# Side-chain changes in a minibinder for a DUF2007 protein

The target is a DUF2007 domain-containing protein from Pseudomonadota.

Target sequence: MRAIYEPAHSIEANLVVGLLQQFGIQAHIAGEYLQGGAGELPAFGLMRVMVEDKDAESARQLIEEWNSAEPLVE

Starting binder sequence: SAKMLMENILHKMKRIEREGIKNASERAIEVIVADFVEAIEMLREAGDPLLPDLIDLMASFEATVKKHRPELYDKLIFNNPSLLNQ

Here is the predicted structure of the unmutated complex.
């Protein structure tokens, strides 16, 4: 398993996993709950989209195309 | 669909982050809020398990607007009271 994307939040994470699954790529969300004090929301800062190593290149390309707003910044 | 609408929300929020929220137009922020409201209604009607996560994301966006654009935040609350009553 290899981390190929770091989503900003749960909505992005779930949309990305759904996208990859539509293309037959097995994916899941790995994350850590980093809470140190009162009043903090569940942590999203270490959330990662995981795929098998054989799918890493294809998954990365699909995510880049899906999230194309970043390439338009140039 | 709700999926497409959530994707539009993410795309628009990334654009605002890139430009800086202080530079975003009032209209751009209003459109994102309208998209959130519509997507929440769609997820609620469908019983979609992502509903709580979408509400949390909208709350995070509202907090960002309140911090950097308080004059627009007041307009958003006044015009969209359902955003506060989750």
């Amino acid at each position: 398993m290899r981390a190929i994307y770091e989503p900003a939040h749960s909505i992005e994470a779930n949309l990305v996993v759904g996208l990859l699954q539509q293309f037959g790529i097995q994916a899941h969300i790995a994350g850590e709950y980093l809470q140190g004090g009162a009043g903090e929301l569940p942590a999203f800062g270490l959330m990662r989209v995981m795929v098998e190593d054989k799918d890493a290149e294809s998954a990365r390309q699909l995510i880049e195309e899906w999230n194309s707003a970043e390439p338009l910044v140039e | 669909s709700a999926k497409m609408l959530m994707e539009n929300i993410l795309h628009k929020m990334k654009r605002i982050e890139r430009e800086g929220i202080k530079n975003a137009s009032e209209r751009a922020i209003e459109v994102i809020v309208a998209d959130f409201v519509e997507a929440i209604e769609m997820l609620r009607e469908a019983g979609d398990p992502l509903l709580p996560d979408l509400i949390d994301l909208m709350a995070s966006f509202e907090a960002t607007v309140k911090k950097h654009r308080p004059e627009l935040y007041d307009k958003l609350i006044f015009n969209n009271p359902s955003l506060l009553n989750q």

All structures and all shifts in binding described here are computational predictions, and none has been checked by experiment.

## 1. Glu7Arg

Glu7, in the binder's first helix, lies against the target's Trp66 and hydrogen-bonds to it. With arginine here, the modelled interaction is essentially unchanged, so the starting design remains the parent, the best design so far. Arg7 touches the target's Trp66 and Leu72 but lacks the hydrogen bond, and binder Asp53 leaves target Ser10. The gains and losses may cancel.

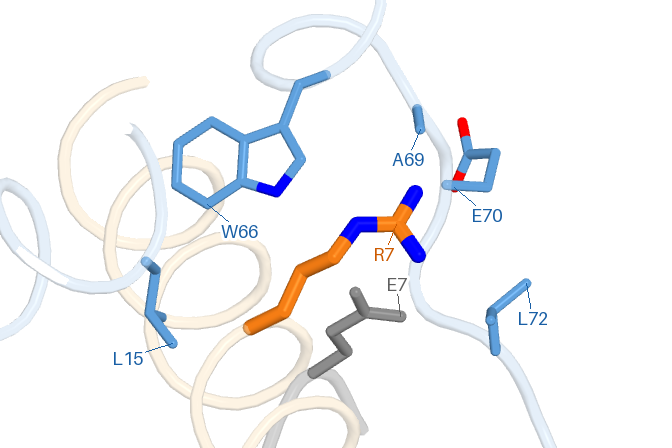
Glu7Arg, with the old side chain in gray, the new one in orange, and target Leu15, Trp66, Ala69, Glu70 and Leu72 in blue. These views use one predicted model apiece and draw its polar contacts as dashes; only those that persist from model to model count as bonds in the text.

## 2. Ile77Val

This candidate shortens Ile77, a residue of the binder's fourth helix with no lasting hold on the target. Predicted stability stays level, and the parent is kept. Val77 is also outside the interface, which probably explains why the missing methyl group matters little.

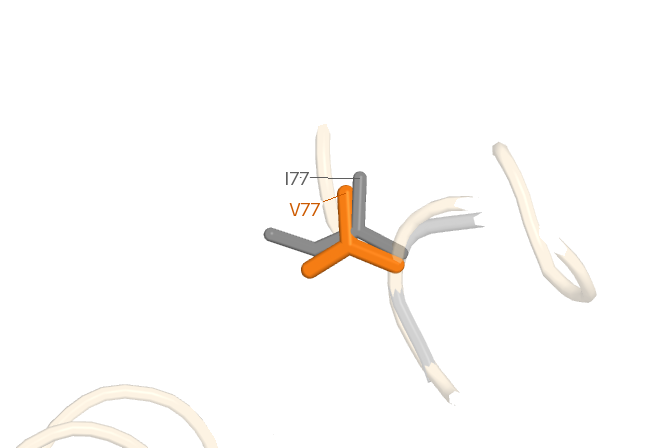
Ile77Val, with the parent overlaid on the new pose and no target residue near enough to draw.

## 3. Glu7Phe and His11Trp

Large aromatic residues replace binder Glu7, which bonds to target Trp66, and binder His11, which touches target Ala69 one helical turn later. The pair is predicted to destabilize the complex and is dropped. The candidate cannot be placed reliably on the target. Crowding is plausible, but neither ring can be singled out.

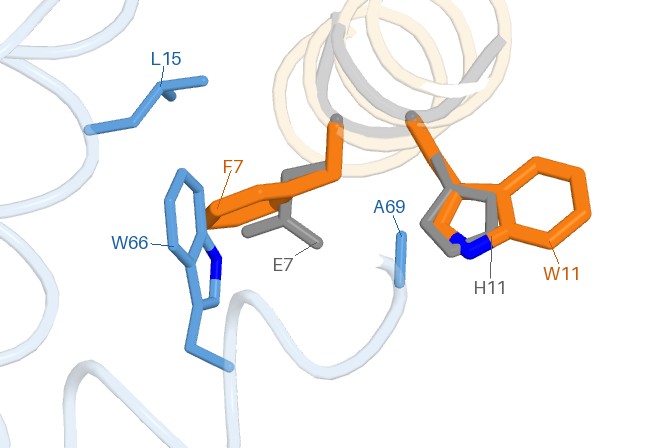
Glu7Phe and His11Trp, superimposed on the parent's pose beside target Leu15, Trp66 and Ala69.

## 4. Lys3His and Glu7His

Binder Lys3 and Glu7, hydrogen-bonded to target Gln22 and Trp66 respectively, both become histidine. The modelled interaction holds steady, and the parent stays. His3 trades its bond for contact with target Leu15, while His7 rests on Trp66 and bonds to its backbone. Binder Asp53 again leaves target Ser10. The new contacts appear roughly equivalent to the old.

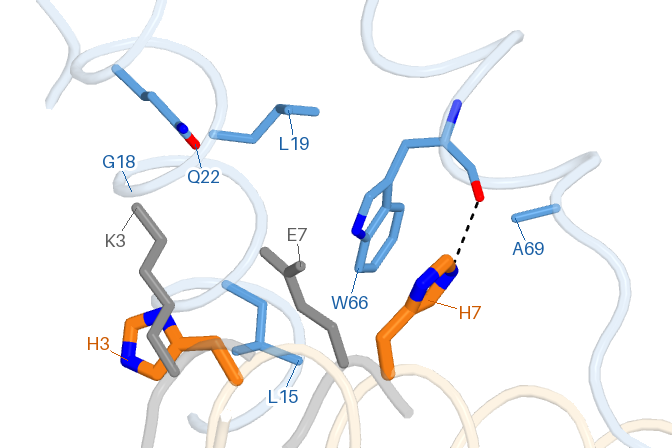
Lys3His and Glu7His among target residues including Leu15, Gln22 and Trp66.

## 5. Leu10Gly

Leu10, in the binder's first helix, nestles among the target's His9, Glu12, Leu15 and Trp66. On changing it to glycine, the modelled interaction gets much weaker, and the candidate is discarded. No dependable binding geometry emerges. Glycine removes the nonpolar side chain and favors helices poorly, and either effect could contribute.

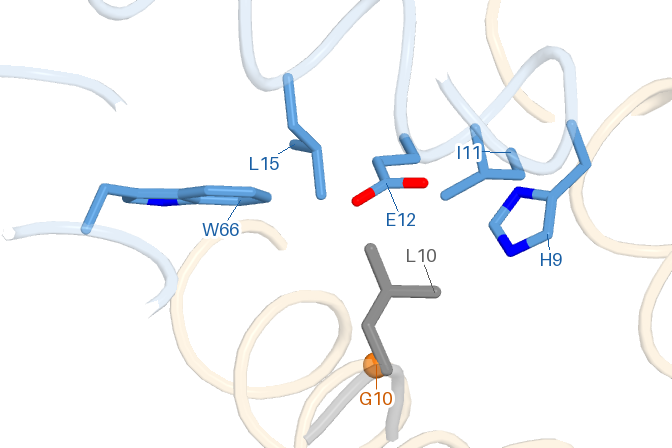
Leu10Gly, superimposed on the parent's pose with target His9, Ile11, Glu12, Leu15 and Trp66.

## 6. Glu7Leu and Leu50Val

Leucine replaces binder Glu7, the partner of target Trp66, and valine replaces Leu50, which touches target Asn14 from the binder's third helix. Together they are predicted to destabilize the complex severely, and neither is retained. The bound arrangement is uncertain. The cause could be lost hydrogen bonding at position 7, shorter reach at position 50, or both.

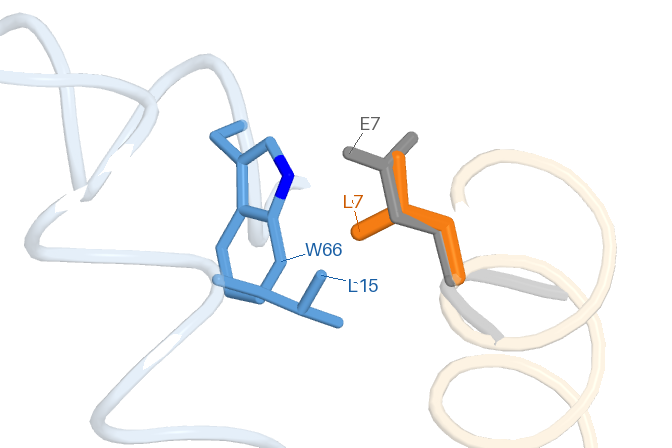
Glu7Leu, superimposed on the parent's pose near target Leu15 and Trp66.

## 7. Arg18Glu and Leu50Lys

One change reverses the charge of binder Arg18, a first-helix residue without a regular target partner in this parent. The other puts lysine where binder Leu50 meets target Asn14. The modelled interaction becomes far weaker, so the parent stands. With no trustworthy placement to inspect, both a partly buried lysine and the charge reversal remain possible causes.

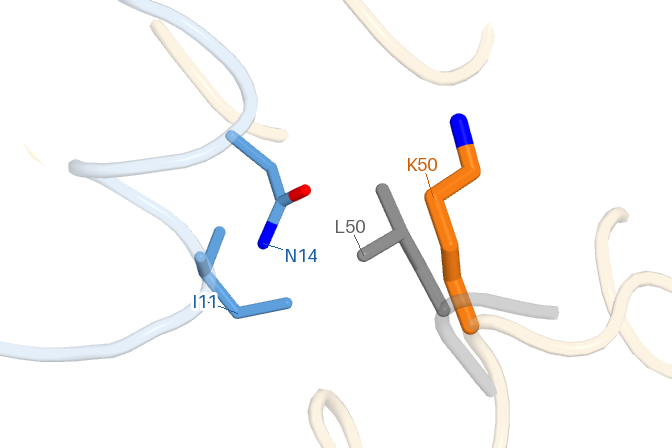
Leu50Lys, superimposed on the parent's pose near target Ile11 and Asn14.

## 8. Lys22Ser and Pro49Ser

Serine replaces two binder loop residues, Lys22 and Pro49, neither of which consistently touches the target. The prediction shows no appreciable difference, and the parent is kept. The serines find no target partners either, suggesting that these side chains play little part in recognition.

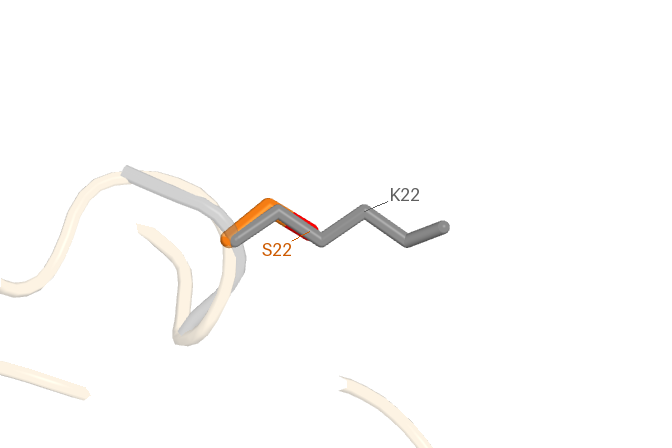
Lys22Ser, with the parent overlaid on the new pose and no target residue within drawing range.

## 9. Lys3Pro and Met13Ser

In the binder's first helix, proline replaces Lys3, which bonds to target Gln22, and serine replaces Met13, which has no persistent target contact. The complex is predicted to be about as stable as before, and the changes are not adopted. Pro3 only grazes target Leu15, Ser13 stays unengaged, and binder His11 gains contact with target Trp66. The Gln22 bond seems dispensable here, and proline is often tolerated near the start of a helix.

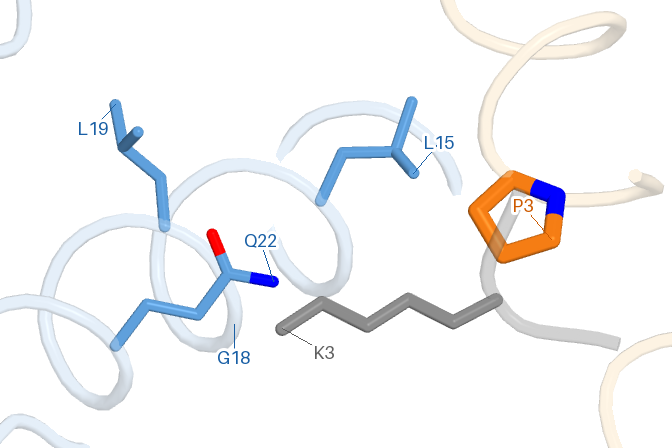
Lys3Pro beside target Leu15, Gly18, Leu19 and Gln22.

## 10. Leu10Val

Binder Leu10, in contact with target His9, Glu12, Leu15 and Trp66, becomes the shorter, β-branched valine. The change is predicted to stabilize the complex, and this candidate becomes the parent. Val10 touches only Glu12, so its own contacts do not explain the gain. A compact side chain may let the helix settle more favorably while keeping some of the nonpolar bulk that glycine lacks.

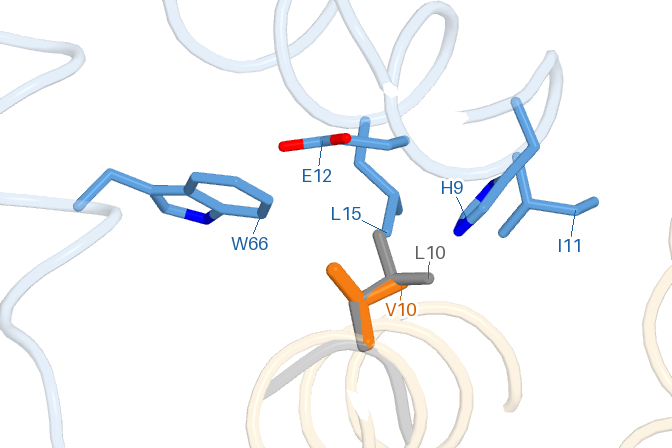
Leu10Val, with the earlier binder overlaid on the new pose beside target His9, Ile11, Glu12, Leu15 and Trp66.

## 11. Val10His

Histidine now replaces binder Val10, which rests against target Glu12. The modelled interaction gets weaker, and valine stays. His10 touches the target's Glu12 and Trp66 and hydrogen-bonds to its Asn67, but binder Lys14 loses both a salt bridge to Glu12 and a hydrogen bond to target Tyr5. The larger ring seems to win its contacts at the expense of a more valuable neighbor.

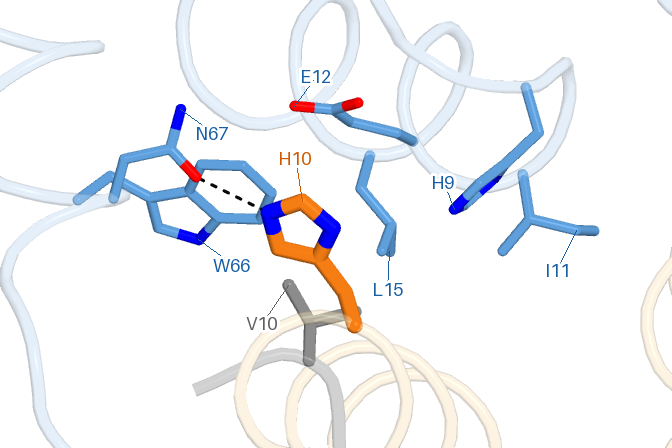
Val10His amid target residues including Glu12, Trp66 and Asn67.

## 12. Lys12Gly

Lys12, in the binder's first helix, leans on target Pro71. With glycine in its place, the modelled interaction gets stronger, giving a new parent. Gly12 hardly reaches Pro71, but binder Asn8 gains contact with target Leu72, binder His11 meets target Ala69, and binder Arg18 forms a salt bridge with target Glu70. Removing the long side chain probably lets the target's C-terminal tail lie closer along the helix.

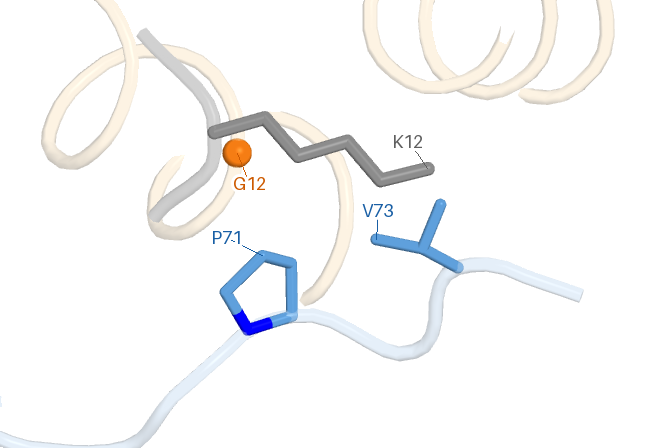
Lys12Gly next to target Pro71 and Val73.

## 13. Arg27Ile

This candidate puts isoleucine at Arg27, which touches target Val73 from the binder's second helix. The change is predicted to destabilize the complex and is set aside. Ile27 fails to hold Val73, and binder Val31 loses it too. Binder His11 and Arg18 also part from target Ala69 and Glu70. A long side chain here may help position the whole tail.

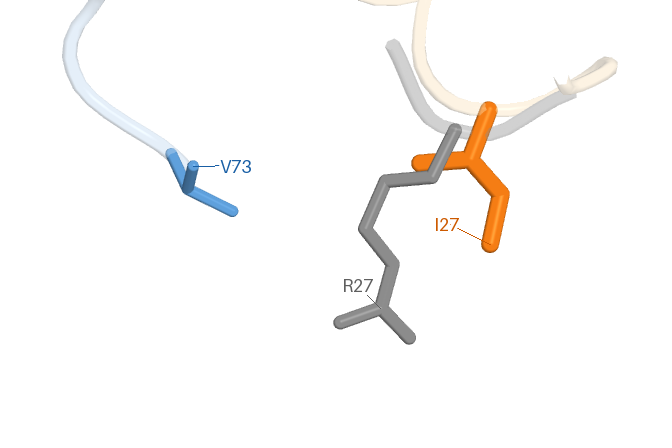
Arg27Ile next to target Val73.

## 14. Arg18Ile

Binder Arg18, now salt-bridged to target Glu70, becomes isoleucine. A weaker modelled interaction results, so arginine is retained. Ile18 finds no partner, binder Asn8 loses target Pro71 and its bond to the backbone of target Leu72, and binder Val31 separates from target Val73. The charge pair likely anchors the tail for these other contacts.

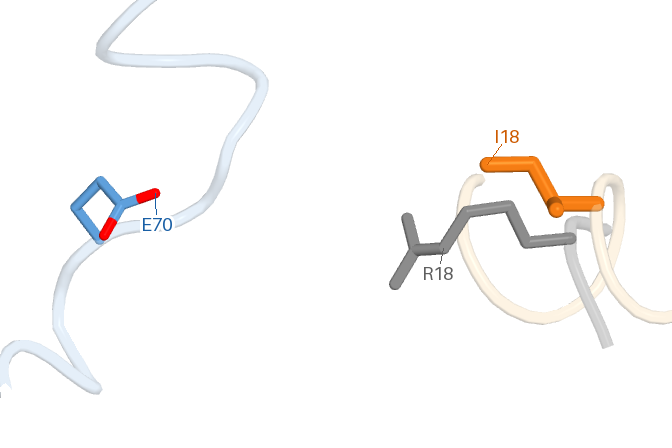
Arg18Ile next to target Glu70.

## 15. Leu57Lys

Lysine replaces Leu57, which lies against target His9 and Ile11 from the binder's third helix. The modelled interaction gets weaker, and the parent is kept. Lys57 still meets His9 but not Ile11. Binder Asp53 also loses Ile11, although it gains a hydrogen bond to target Ser10. That bond apparently cannot make up for poorer burial of the hydrophobic Ile11.

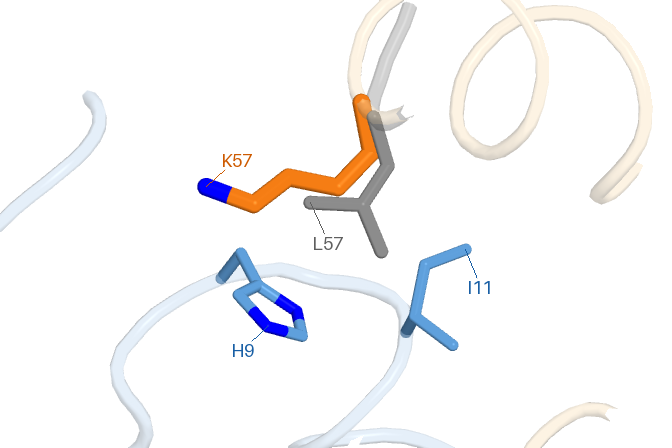
Leu57Lys beside target His9 and Ile11.

## 16. Arg15Lys and Glu62Leu

Binder Arg15, which touches target Pro71 from the first helix, becomes lysine, while binder Glu62, outside the interface in the third helix, becomes leucine. The pair is predicted to stabilize the complex, and both changes enter the parent. Lys15 keeps Pro71 and adds a salt bridge to target Glu70, and binder Arg27 gains a bond to the backbone of target Glu74. Leu62 remains unengaged. A firmer grip on the tail is a likely reason, though neither change is tested alone.

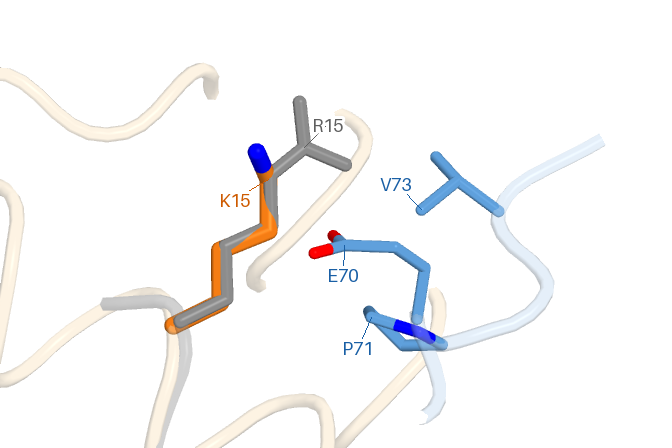
Arg15Lys beside target Glu70, Pro71 and Val73.

## 17. Arg27Lys and Asp56Gln

Lysine replaces binder Arg27, which rests on target Val73 and hydrogen-bonds to the backbone of Val73 and Glu74. Glutamine replaces binder Asp56, a third-helix residue without a regular target partner. Predicted binding is much the same, and the parent stays. Lys27 loses the bonds but still touches Val73, while Gln56 stays clear of the target. Set beside the isoleucine result, this suggests that reaching Val73 matters more than the bonds.

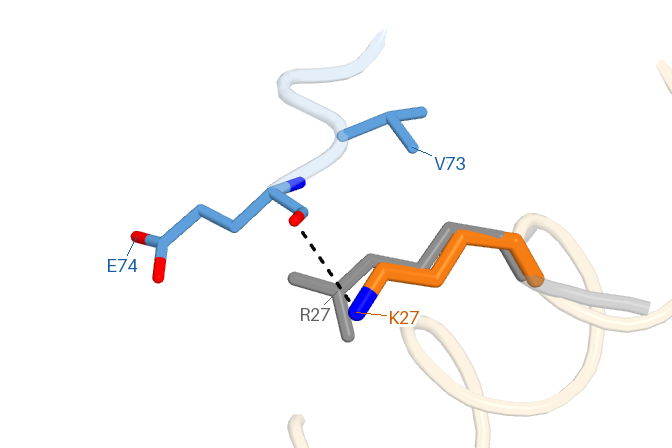
Arg27Lys beside target Val73 and Glu74.

## 18. Glu7Leu and Leu50Met

Binder Glu7, which touches target Leu15 and Trp66 and bonds to the latter, becomes leucine. Binder Leu50, against target Ile11 and Asn14, becomes methionine. The modelled interaction gets much weaker, and both changes are dropped.

Leu7 keeps only nonpolar contact with Trp66, and binder Lys3 loses its bond to target Gln22. Yet Met50 adds target Ser10 to its neighbors, binder Asp53 bonds to Ser10, and binder Val10 reaches Leu15 and Trp66. These contacts do not readily explain so large a loss. Candidate 6 shares Glu7Leu, but it also alters position 50, so the cause remains unresolved.

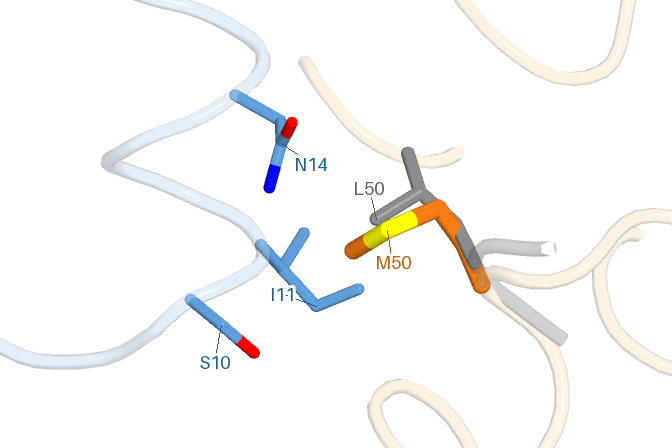
Leu50Met beside target Ser10, Ile11 and Asn14.

## 19. Asn8Tyr

Tyrosine replaces Asn8 in the binder's first helix, where it touches target Pro71 and Leu72 and hydrogen-bonds to the Leu72 backbone. This is predicted to destabilize the complex, so asparagine stays. Tyr8 merely rests against Leu72, and binder Lys3, His11 and Lys14 lose their respective links to target Gln22, Ala69 and Tyr5. The bulky ring probably cannot reproduce the small amide's bond and shifts the helix.

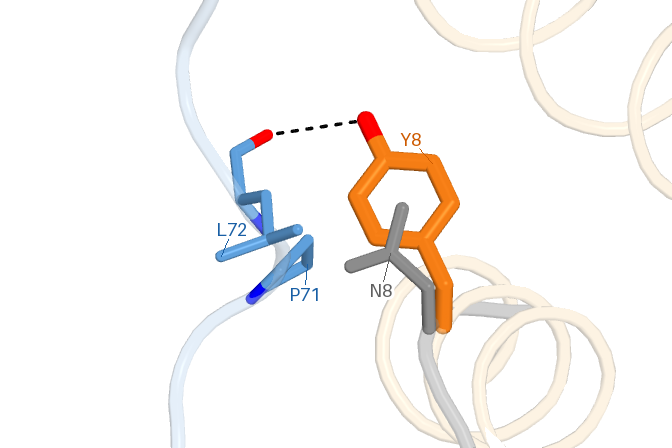
Asn8Tyr beside target Pro71 and Leu72.

## The resulting design and the target's preferences

The best design overall is candidate 16, which carries Leu10Val, Lys12Gly, Arg15Lys and Glu62Leu. Its modelled interaction is much stronger than that of the starting binder, and its interface is predicted with confidence.

Final binder sequence: SAKMLMENIVHGMKKIEREGIKNASERAIEVIVADFVEAIEMLREAGDPLLPDLIDLMASFLATVKKHRPELYDKLIFNNPSLLNQ

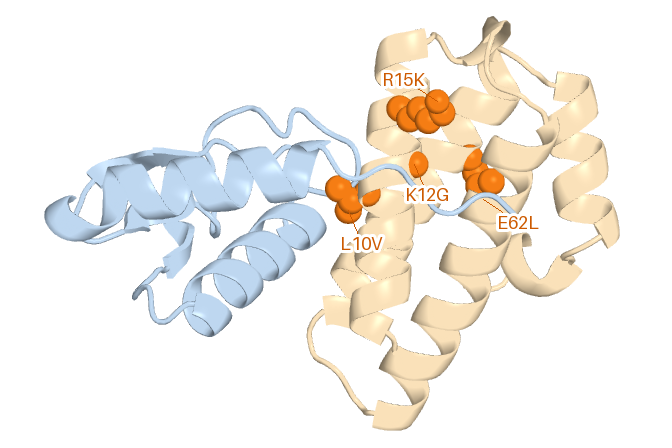
The whole final complex, with the target in pale blue, the binder in pale orange, and side chains that differ from the start as orange spheres.

The predictions favor a binder whose first helix carries most of the interface and leaves the target room to approach. Binder position 10 does best with compact, nonpolar valine, ahead of the larger leucine and histidine, while glycine is very costly. At position 12, beside target Pro71, glycine is preferred to lysine. Nearby, binder His11 lies against target Trp66, Ala69 and Pro71, and binder Lys14 supplies a positive charge for target Glu12 and hydrogen bonds for target Tyr5 and Asn67.

Along the target's tail, from Glu70 to Glu74, the models favor polar and basic partners. These are a small amide at binder position 8 for the backbone, positive side chains at 15 and 18 for Glu70, and a long arginine or lysine at 27 that joins binder Val31 against Val73. Tyrosine at 8 and isoleucine at 18 or 27 each weaken predicted binding and disturb contacts beyond their own.

Around target Ile11, the favored surface is largely hydrophobic, formed by binder Leu50, Leu54 and Leu57 together with Met6, and lysine at 57 is best avoided. Binder position 7, facing target Trp66, accepts glutamate, arginine or histidine. Every candidate with a nonpolar residue at 7 or a replacement for Leu50 is predicted to bind more weakly, although each carries a second change. The cautious choice is therefore a polar side chain at 7 and leucine at 50.